User: A tryptophan on one of the target's strands lies beneath two helices of my 70-residue minibinder. The target is a murein L,D-transpeptidase catalytic domain family protein from Bacteroidota.

Target sequence: MISKKFNPKYCILIDMSQPSNQNRLFLYDLAKDSIIKTGLVSHGTGSEKRDKNGNLVFSNVDGSLCTSLGRYKIGAAYKGMWGYSYRLYGLDSSNSNAFKRAVVMHSHACVPDSPQTNNYPICFSYGCPMLSPSTLTFLRKYLDKPDKPVLLWIYN

Starting binder: MSEEQARSLNERRFRILEEYASKYGPEGREIYEEVRRYRDAHGKYRIISSSEQLRFMIRLVKVMLKTMNQ

Structure prediction before any mutation:
């Protein structure tokens, strides 16, 4: 078995079965067994096309503009086209193209800080999980130069 | 949410839990058996709530990290 060592204290979960305009991102303290922070997070515009039952569509295909489900390693911070960002490395067959597709976790002002009272989705990405600027800034304390990389799991 | 959407969501939530739990030794097996008992007791039409799903996902993360970090 190839061991990838991960942060034992913290992980991030994103529940894509929830609407994008609600708290569906969770920073979790595994030692204290508690949620540290919640937030809104975008999904890809390709995913919003939905299937015949109205469910979001997920894809690992380059150019699909979809979010990819699965486990990720959250990489080192860098400043890119979208500002402060974290590269994402896919750990499952469902997201194996994440690095090639330039899937990164970053912020965008279009993402609100709090749950919305309407039924409209928030802004869309091209597959990246976009957070509000304040949520991304909060996460830096946990994601910048960690002892071990933090696990991200995007599920539906 | 339509009845078909609710059924589909419930099946996905159980499938994810069962699939990942079965991979991670005795502790993963315990989660798997609890999920199966839950499904058997409540039938295919009871929807695991989002908060219940999160709790199971966290338990899976803990088991997975023990395996990955060995």
């Amino acid at each position: 078995m190839i061991s990838k060592k991960f942060n034992p204290k913290y992980c991030i979960l994103i529940d894509m079965s929830q609407p994008s305009n609600q708290n569906r991102l969770f920073l979790y303290d595994l030692a204290k067994d508690s949620i540290i922070k919640t937030g809104l997070v975008s999904h890809g515009t390709g995913s919003e096309k939905r299937d015949k039952n109205g469910n979001l569509v997920f894809s690992n295909v380059d150019g699909s503009l979809c979010t990819s489900l699965g486990r990720y390693k959250i990489g080192a911070a860098y400043k890119g086209m979208w500002g402060y960002s974290y590269r994402l490395y896919g750990l499952d067959s469902s997201n194996s193209n994440a690095f090639k597709r330039a899937v990164v976790m970053h912020s965008h002002a279009c993402v609100p800080d709090s749950p919305q009272t309407n039924n409209y989705p928030i802004c869309f990405s091209y597959g990246c999980p976009m957070l509000s600027p304040s949520t991304l800034t909060f996460l830096r304390k946990y994601l910048d130069k960690p002892d071990k990389p933090v696990l991200l799991w995007i599920y539906n | 949410m339509s009845e078909e959407q609710a059924r589909s969501l419930n099946e996905r939530r159980f499938r994810i839990l069962e699939e990942y739990a079965s991979k991670y030794g005795p502790e993963g097996r315990e989660i798997y058996e609890e999920v199966r008992r839950y499904r058997d007791a409540h039938g295919k039409y009871r929807i695991i709530s989002s908060s219940e799903q999160l709790r199971f996902m966290i338990r899976l993360v803990k088991v997975m990290l023990k395996t990955m970090n060995q």

How do they meet?

Reply: Every structure and outcome here is a computed prediction, not a measurement. That tryptophan, W153, touches binder Y20 on helix 1 and M57, L60, V61 and M64 on helix 3. Helix 3 also covers the target's nonpolar F6, L13, F26 and L30, while helix 1 makes more polar contacts. Each mutant is built on and compared with the reference, the best design so far.

User: What do L54D, L60M and N69S do?

Reply: The predicted effect is strongly negative. Binder L54 rested against target L13 and F26; aspartate instead hydrogen-bonds to target Y155 and approaches D15. Trading nonpolar packing for like-charge repulsion is a likely cost. Binder M60 still meets target W153, while S69 exchanges contacts with target K5 and F6 for a backbone bond to S3.

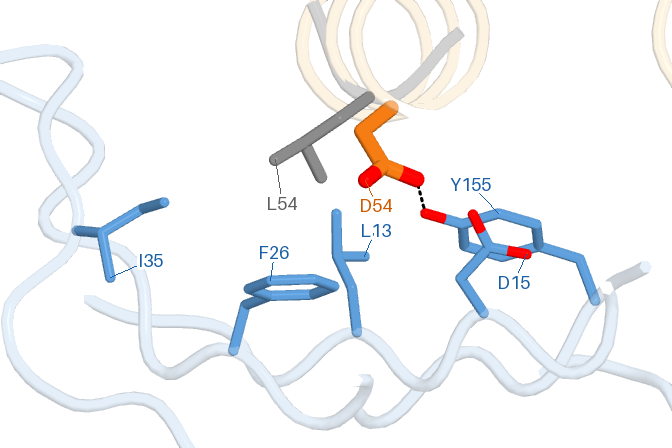
L54D beside target L13, D15, F26 and Y155, with the old side chain gray, the new one orange and target residues blue. In every panel, a dashed line is a polar contact in that particular model; the text goes by what most predictions agree on, which may be fewer bonds.

User: And S8T, L60D and M64F?

Reply: This mutant has a strongly negative predicted effect. Binder D60 puts a carboxylate where leucine covered target W153, probably a poor place to shed water. Binder F64 leaves that ring for target F6 and L151, retaining R71. Position 8 on helix 1 remains peripheral.

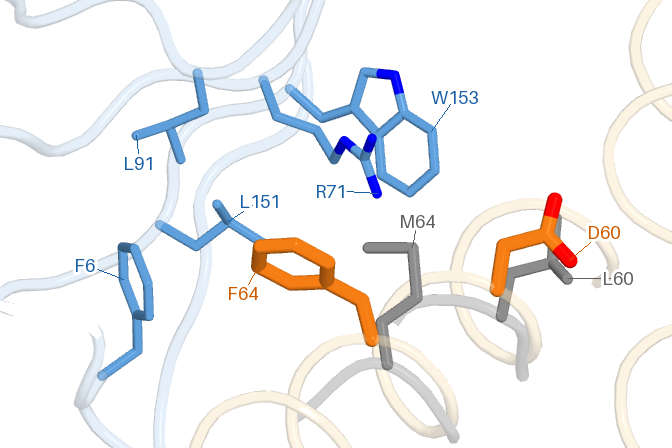
M64F and L60D with target F6, R71, L151 and W153.

User: What about L54A, K62L and M64A?

Reply: The predicted effect is negative. The alanines give up packing against target L13, F26, R71 and W153, presumably being too short to reach. Binder L62 still touches target L30 but cannot form lysine's salt bridge to D33. Any of these losses could contribute.

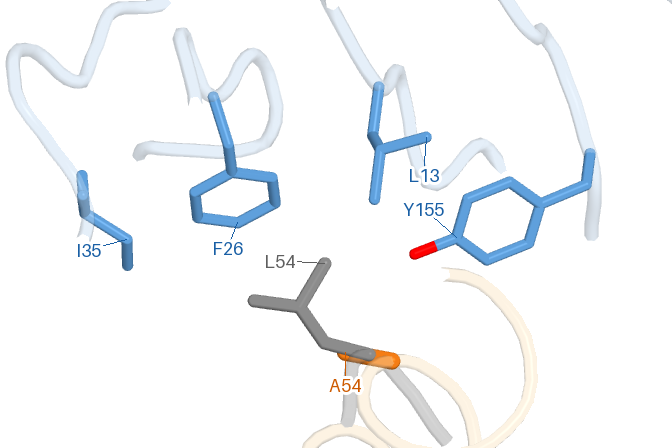
L54A with target L13, F26, I35 and Y155.

User: How do R12Q, Y20M and N69W fare?

Reply: They come out neutral in the prediction, so the reference stays. Binder Q12 hydrogen-bonds to target N156, where arginine packed. Binder M20 loses the bond to target D92 but still covers R71 and W153. Binder W69 abandons target K5 and F6, suggesting that those contacts near the helix end are dispensable.

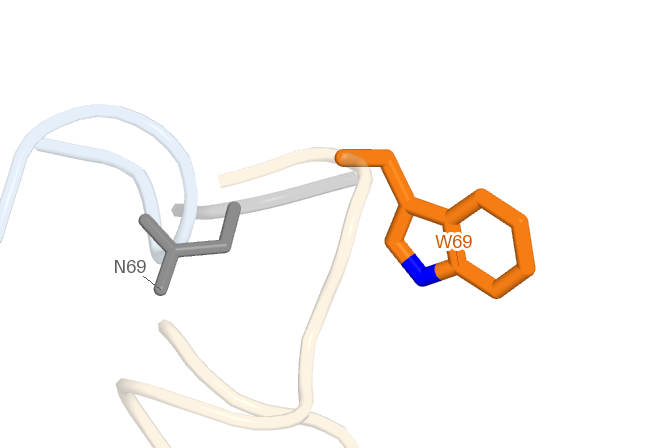
N69W, with the old binder laid onto the new pose and no target residue close enough to draw.

User: Y20E with M68L?

Reply: The predicted effect is neutral. Binder E20 keeps contact with target W153 while losing R71 and D92. Binder L68 covers target F6 as methionine did, without the backbone bond to S3. The retained aromatic contacts may be enough.

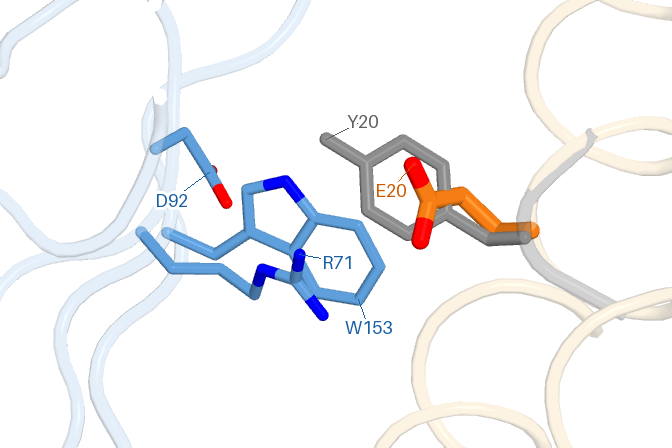
Y20E with target R71, D92 and W153.

User: What happens with L54Y and Q70H?

Reply: The prediction is essentially unchanged. Binder Y54 stays against target L13 and swaps F26 for Y28 and I35, so this patch seems able to accommodate a ring. At the binder's tail, H70 loses a backbone bond to target S3.

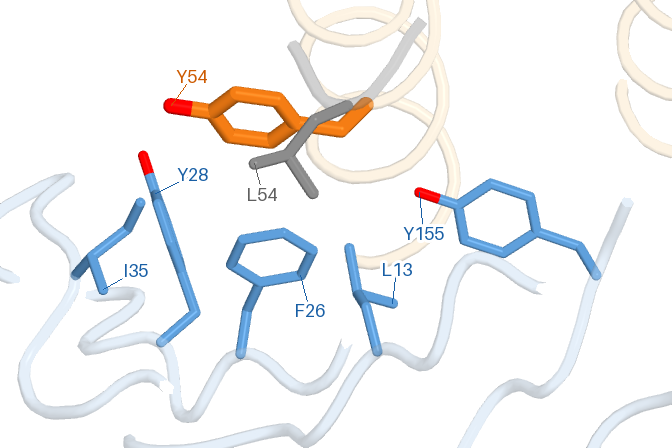
L54Y among target L13, F26, Y28 and I35.

User: And M57W with M64L?

Reply: Their predicted effect is neutral. Binder W57 retains methionine's contacts with target W153 and Y155, and binder L64 those with target R71 and W153. Both changes preserve hydrophobic cover, which may explain the tolerance.

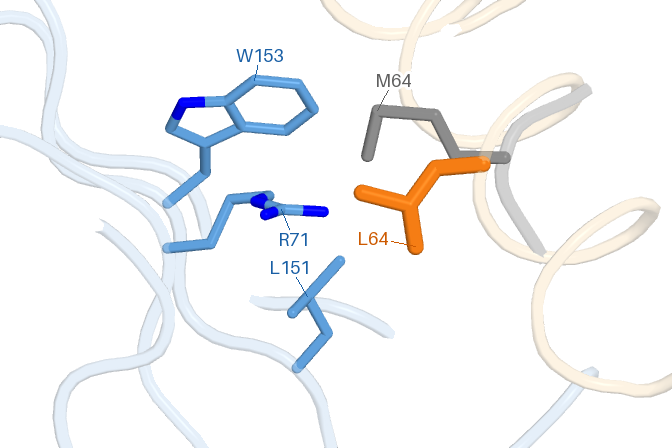
M64L with target R71, L151 and W153.

User: What do L9Y, I16M and M64K give?

Reply: A strongly negative predicted effect. Binder K64 loses target W153 and brings a positive charge beside R71, a plausible source of repulsion. Binder Y20 also loses target R71 and D92. On helix 1, Y9 gains a hydrogen bond to target S17, while position 16 still only grazes target N156.

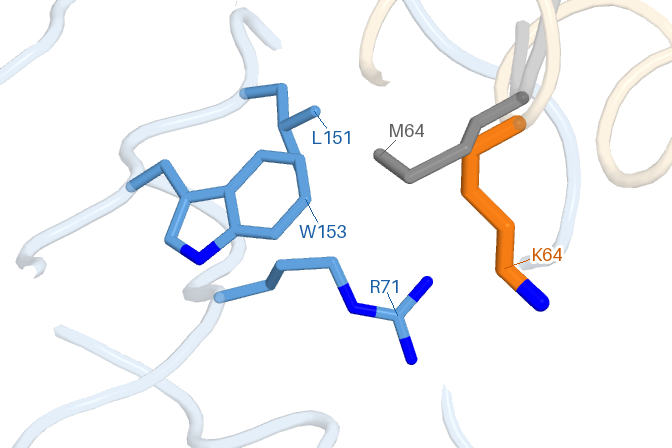
M64K with target R71, L151 and W153.

User: How about S50N and Q53S?

Reply: The predicted effect is positive, and both changes enter the reference. Early in helix 3, N50 lies against target Q18, where serine made a hydrogen bond, and S53 largely withdraws from target Y155. These contacts do not readily explain the gain.

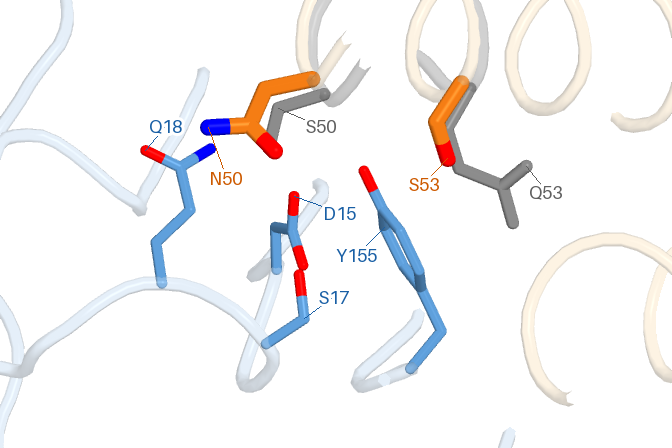
S50N and Q53S with target D15, S17, Q18 and Y155.

User: What about Y20L, N50R and L54I?

Reply: Against the new reference, the predicted effect is negative. Binder L20 keeps target W153 but loses R71 and D92. Binder R50 extends beyond target Q18 to F26 and the N23 backbone, while binder I54 trades target L13 for Y28. Since Y20E tolerated similar losses, the changes on helix 3 may matter more.

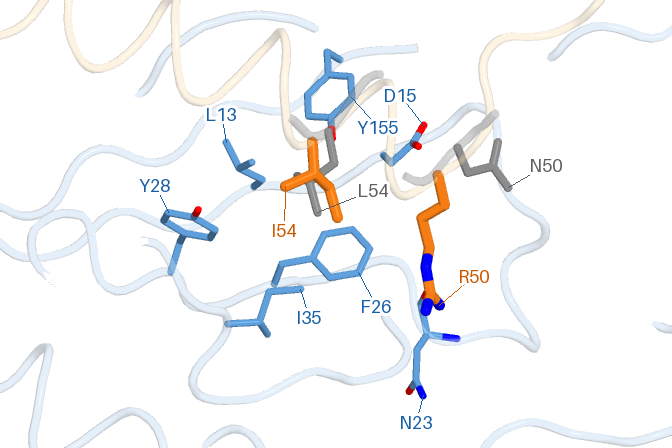
L54I and N50R with target L13, N23, F26 and Y28.

User: Y20W, L54Y and L60W together?

Reply: Their predicted effect is strongly negative. Both tryptophans touch target W153, as their predecessors did, and may crowd each other; position 20 also loses its hydrogen bond to target D92. Binder Y54 meets target Y28 and I35 but, unlike in the earlier tyrosine mutant, misses L13.

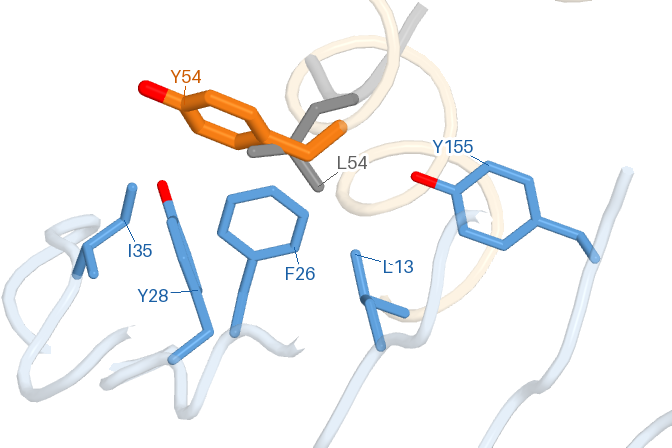
L54Y with target L13, F26, Y28 and I35.

User: What do S8L, R12N and R13W do on helix 1?

Reply: The predicted effect is negative, and large. Binder R13 hydrogen-bonded to target S17, whereas tryptophan finds no stable partner. Binder positions 8 and 12 only brush the target before and after, so losing R13 beside this polar loop is the likeliest cause.

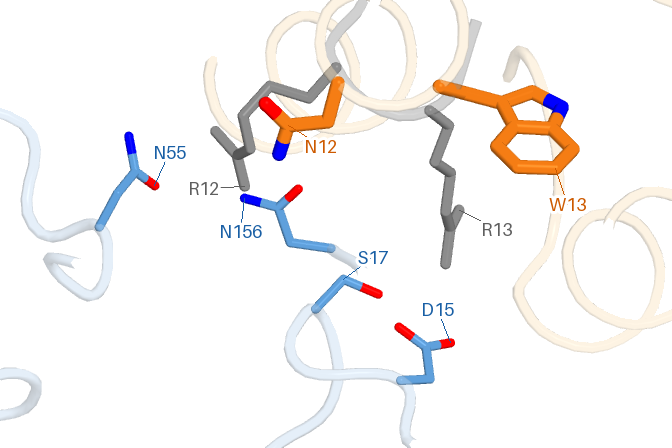
R13W and R12N with target D15, S17, N55 and N156.

User: And L60K, L65N and Q70D?

Reply: The prediction shows a strongly negative effect. Binder K60 sets a charged side chain against target W153, N65 loses leucine's packing on target F6, and D70 lacks any lasting contact. Binder Y20 also loses target R71 and D92. Making helix 3's nonpolar face polar probably hurts.

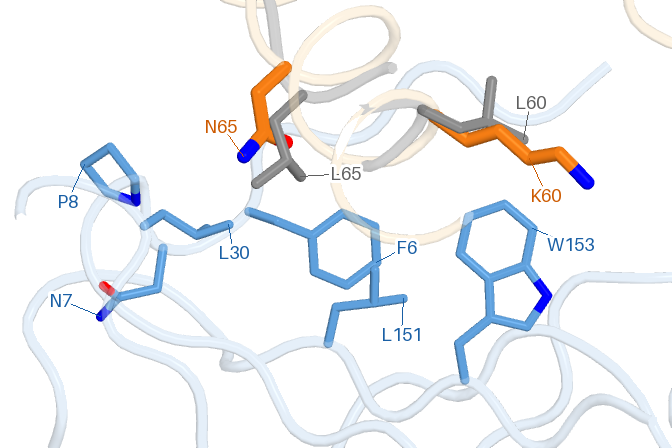
L65N and L60K with target F6, L30, L151 and W153.

User: How do K44D, M57A and K62R fare?

Reply: The predicted effect is positive, and this mutant becomes the reference. Binder R62 keeps lysine's contacts with target L30 and D33 and adds a hydrogen bond to the L30 backbone. Binder A57, though small, still meets target W153 and Y155, while loop position 44 remains off the interface. Arginine's extra bond may help, but no mutant isolates it.

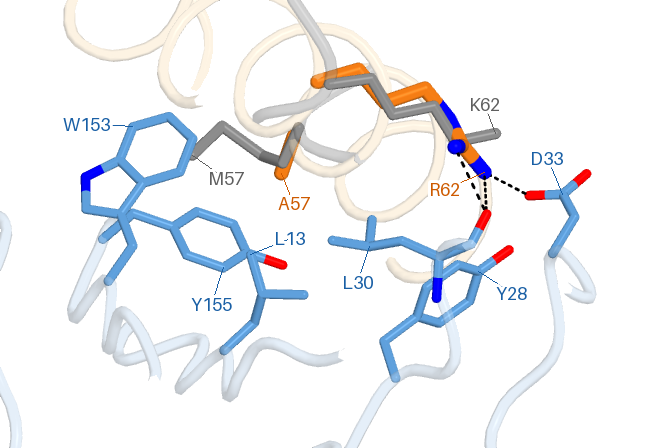
K62R and M57A with target L30, D33, W153 and Y155.

User: What about I16L, Y20Q and M68L?

Reply: The predicted effect is neutral. Binder L16 settles against target W153, which isoleucine only skimmed, and binder L68 adds target L151 to F6. Binder Q20 keeps target W153 but loses R71 and D92, with little net consequence.

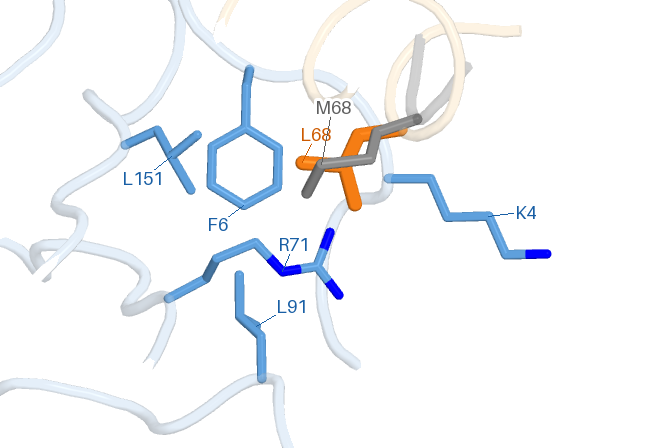
M68L with target K4, F6, R71, L91 and L151.

User: And I16L and M68L with P26E?

Reply: No appreciable effect is predicted. Binder L16 now rests on target W153 and Y155, and L68 again reaches target L151. Position 26 on helix 2 stays away from the target. Even with binder Y20 retained, the added packing brings no evident benefit.

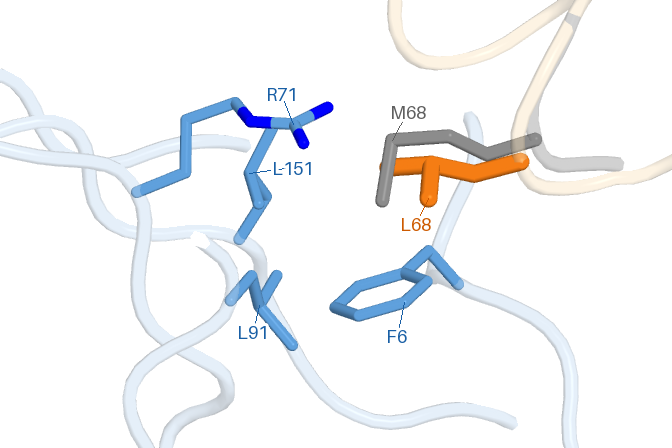
M68L with target F6, R71, L91 and L151.

User: What do N50E, R62E and L65V give?

Reply: A neutral predicted effect. Binder E50 touches target Q18 without asparagine's hydrogen bond, and V65 trades target F6 for L30. Binder E62 loses arginine's backbone bond and faces target D33 with a like charge. New packing elsewhere, including binder V61 on target L13, may compensate, or the salt bridge may matter little.

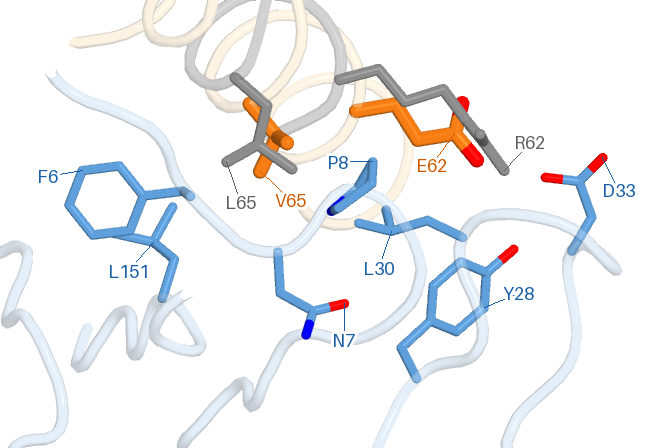
L65V and R62E with target F6, L30, D33 and L151.

User: Which design is best overall?

Reply: The reference carrying K44D, S50N, Q53S, M57A and K62R, whose combined predicted effect relative to the start is strongly positive.

Its sequence: MSEEQARSLNERRFRILEEYASKYGPEGREIYEEVRRYRDAHGDYRIISNSESLRFAIRLVRVMLKTMNQ

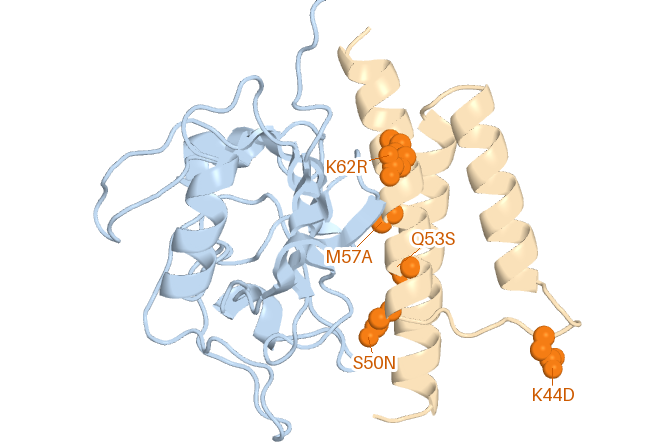
The whole final complex, with the target pale blue, the binder pale orange and side chains that differ from the start as orange spheres.

User: What does this target want from a binder?

Reply: The predictions favor a hydrophobic helix face, with binder L54, I58, L60, V61, M64 and L65 covering target W153 and the surface around L13, F26, L30 and F6. Binder position 54 seems to suit leucine, or tyrosine when it still reaches target L13. Position 64 accepts methionine or leucine, and 65 leucine or valine. Leucine is safest at 60, where every replacement came in a poorer mutant, though always alongside other changes. I58 and V61 are never varied.

Around that core, the predictions favor keeping binder R13 near target D15 and S17. Binder N50 with S53, and D44 with A57 and R62, are favored as groups. Position 57 tolerates both small and large nonpolar side chains, and position 20 accepts several alternatives to tyrosine.

They argue against charges at binder positions 54, 60 and 64, especially an acid near target D15 or a base near target R71. Trimming binder 54 and 64 together to alanine, or placing tryptophans at both 20 and 60, also looks unfavorable.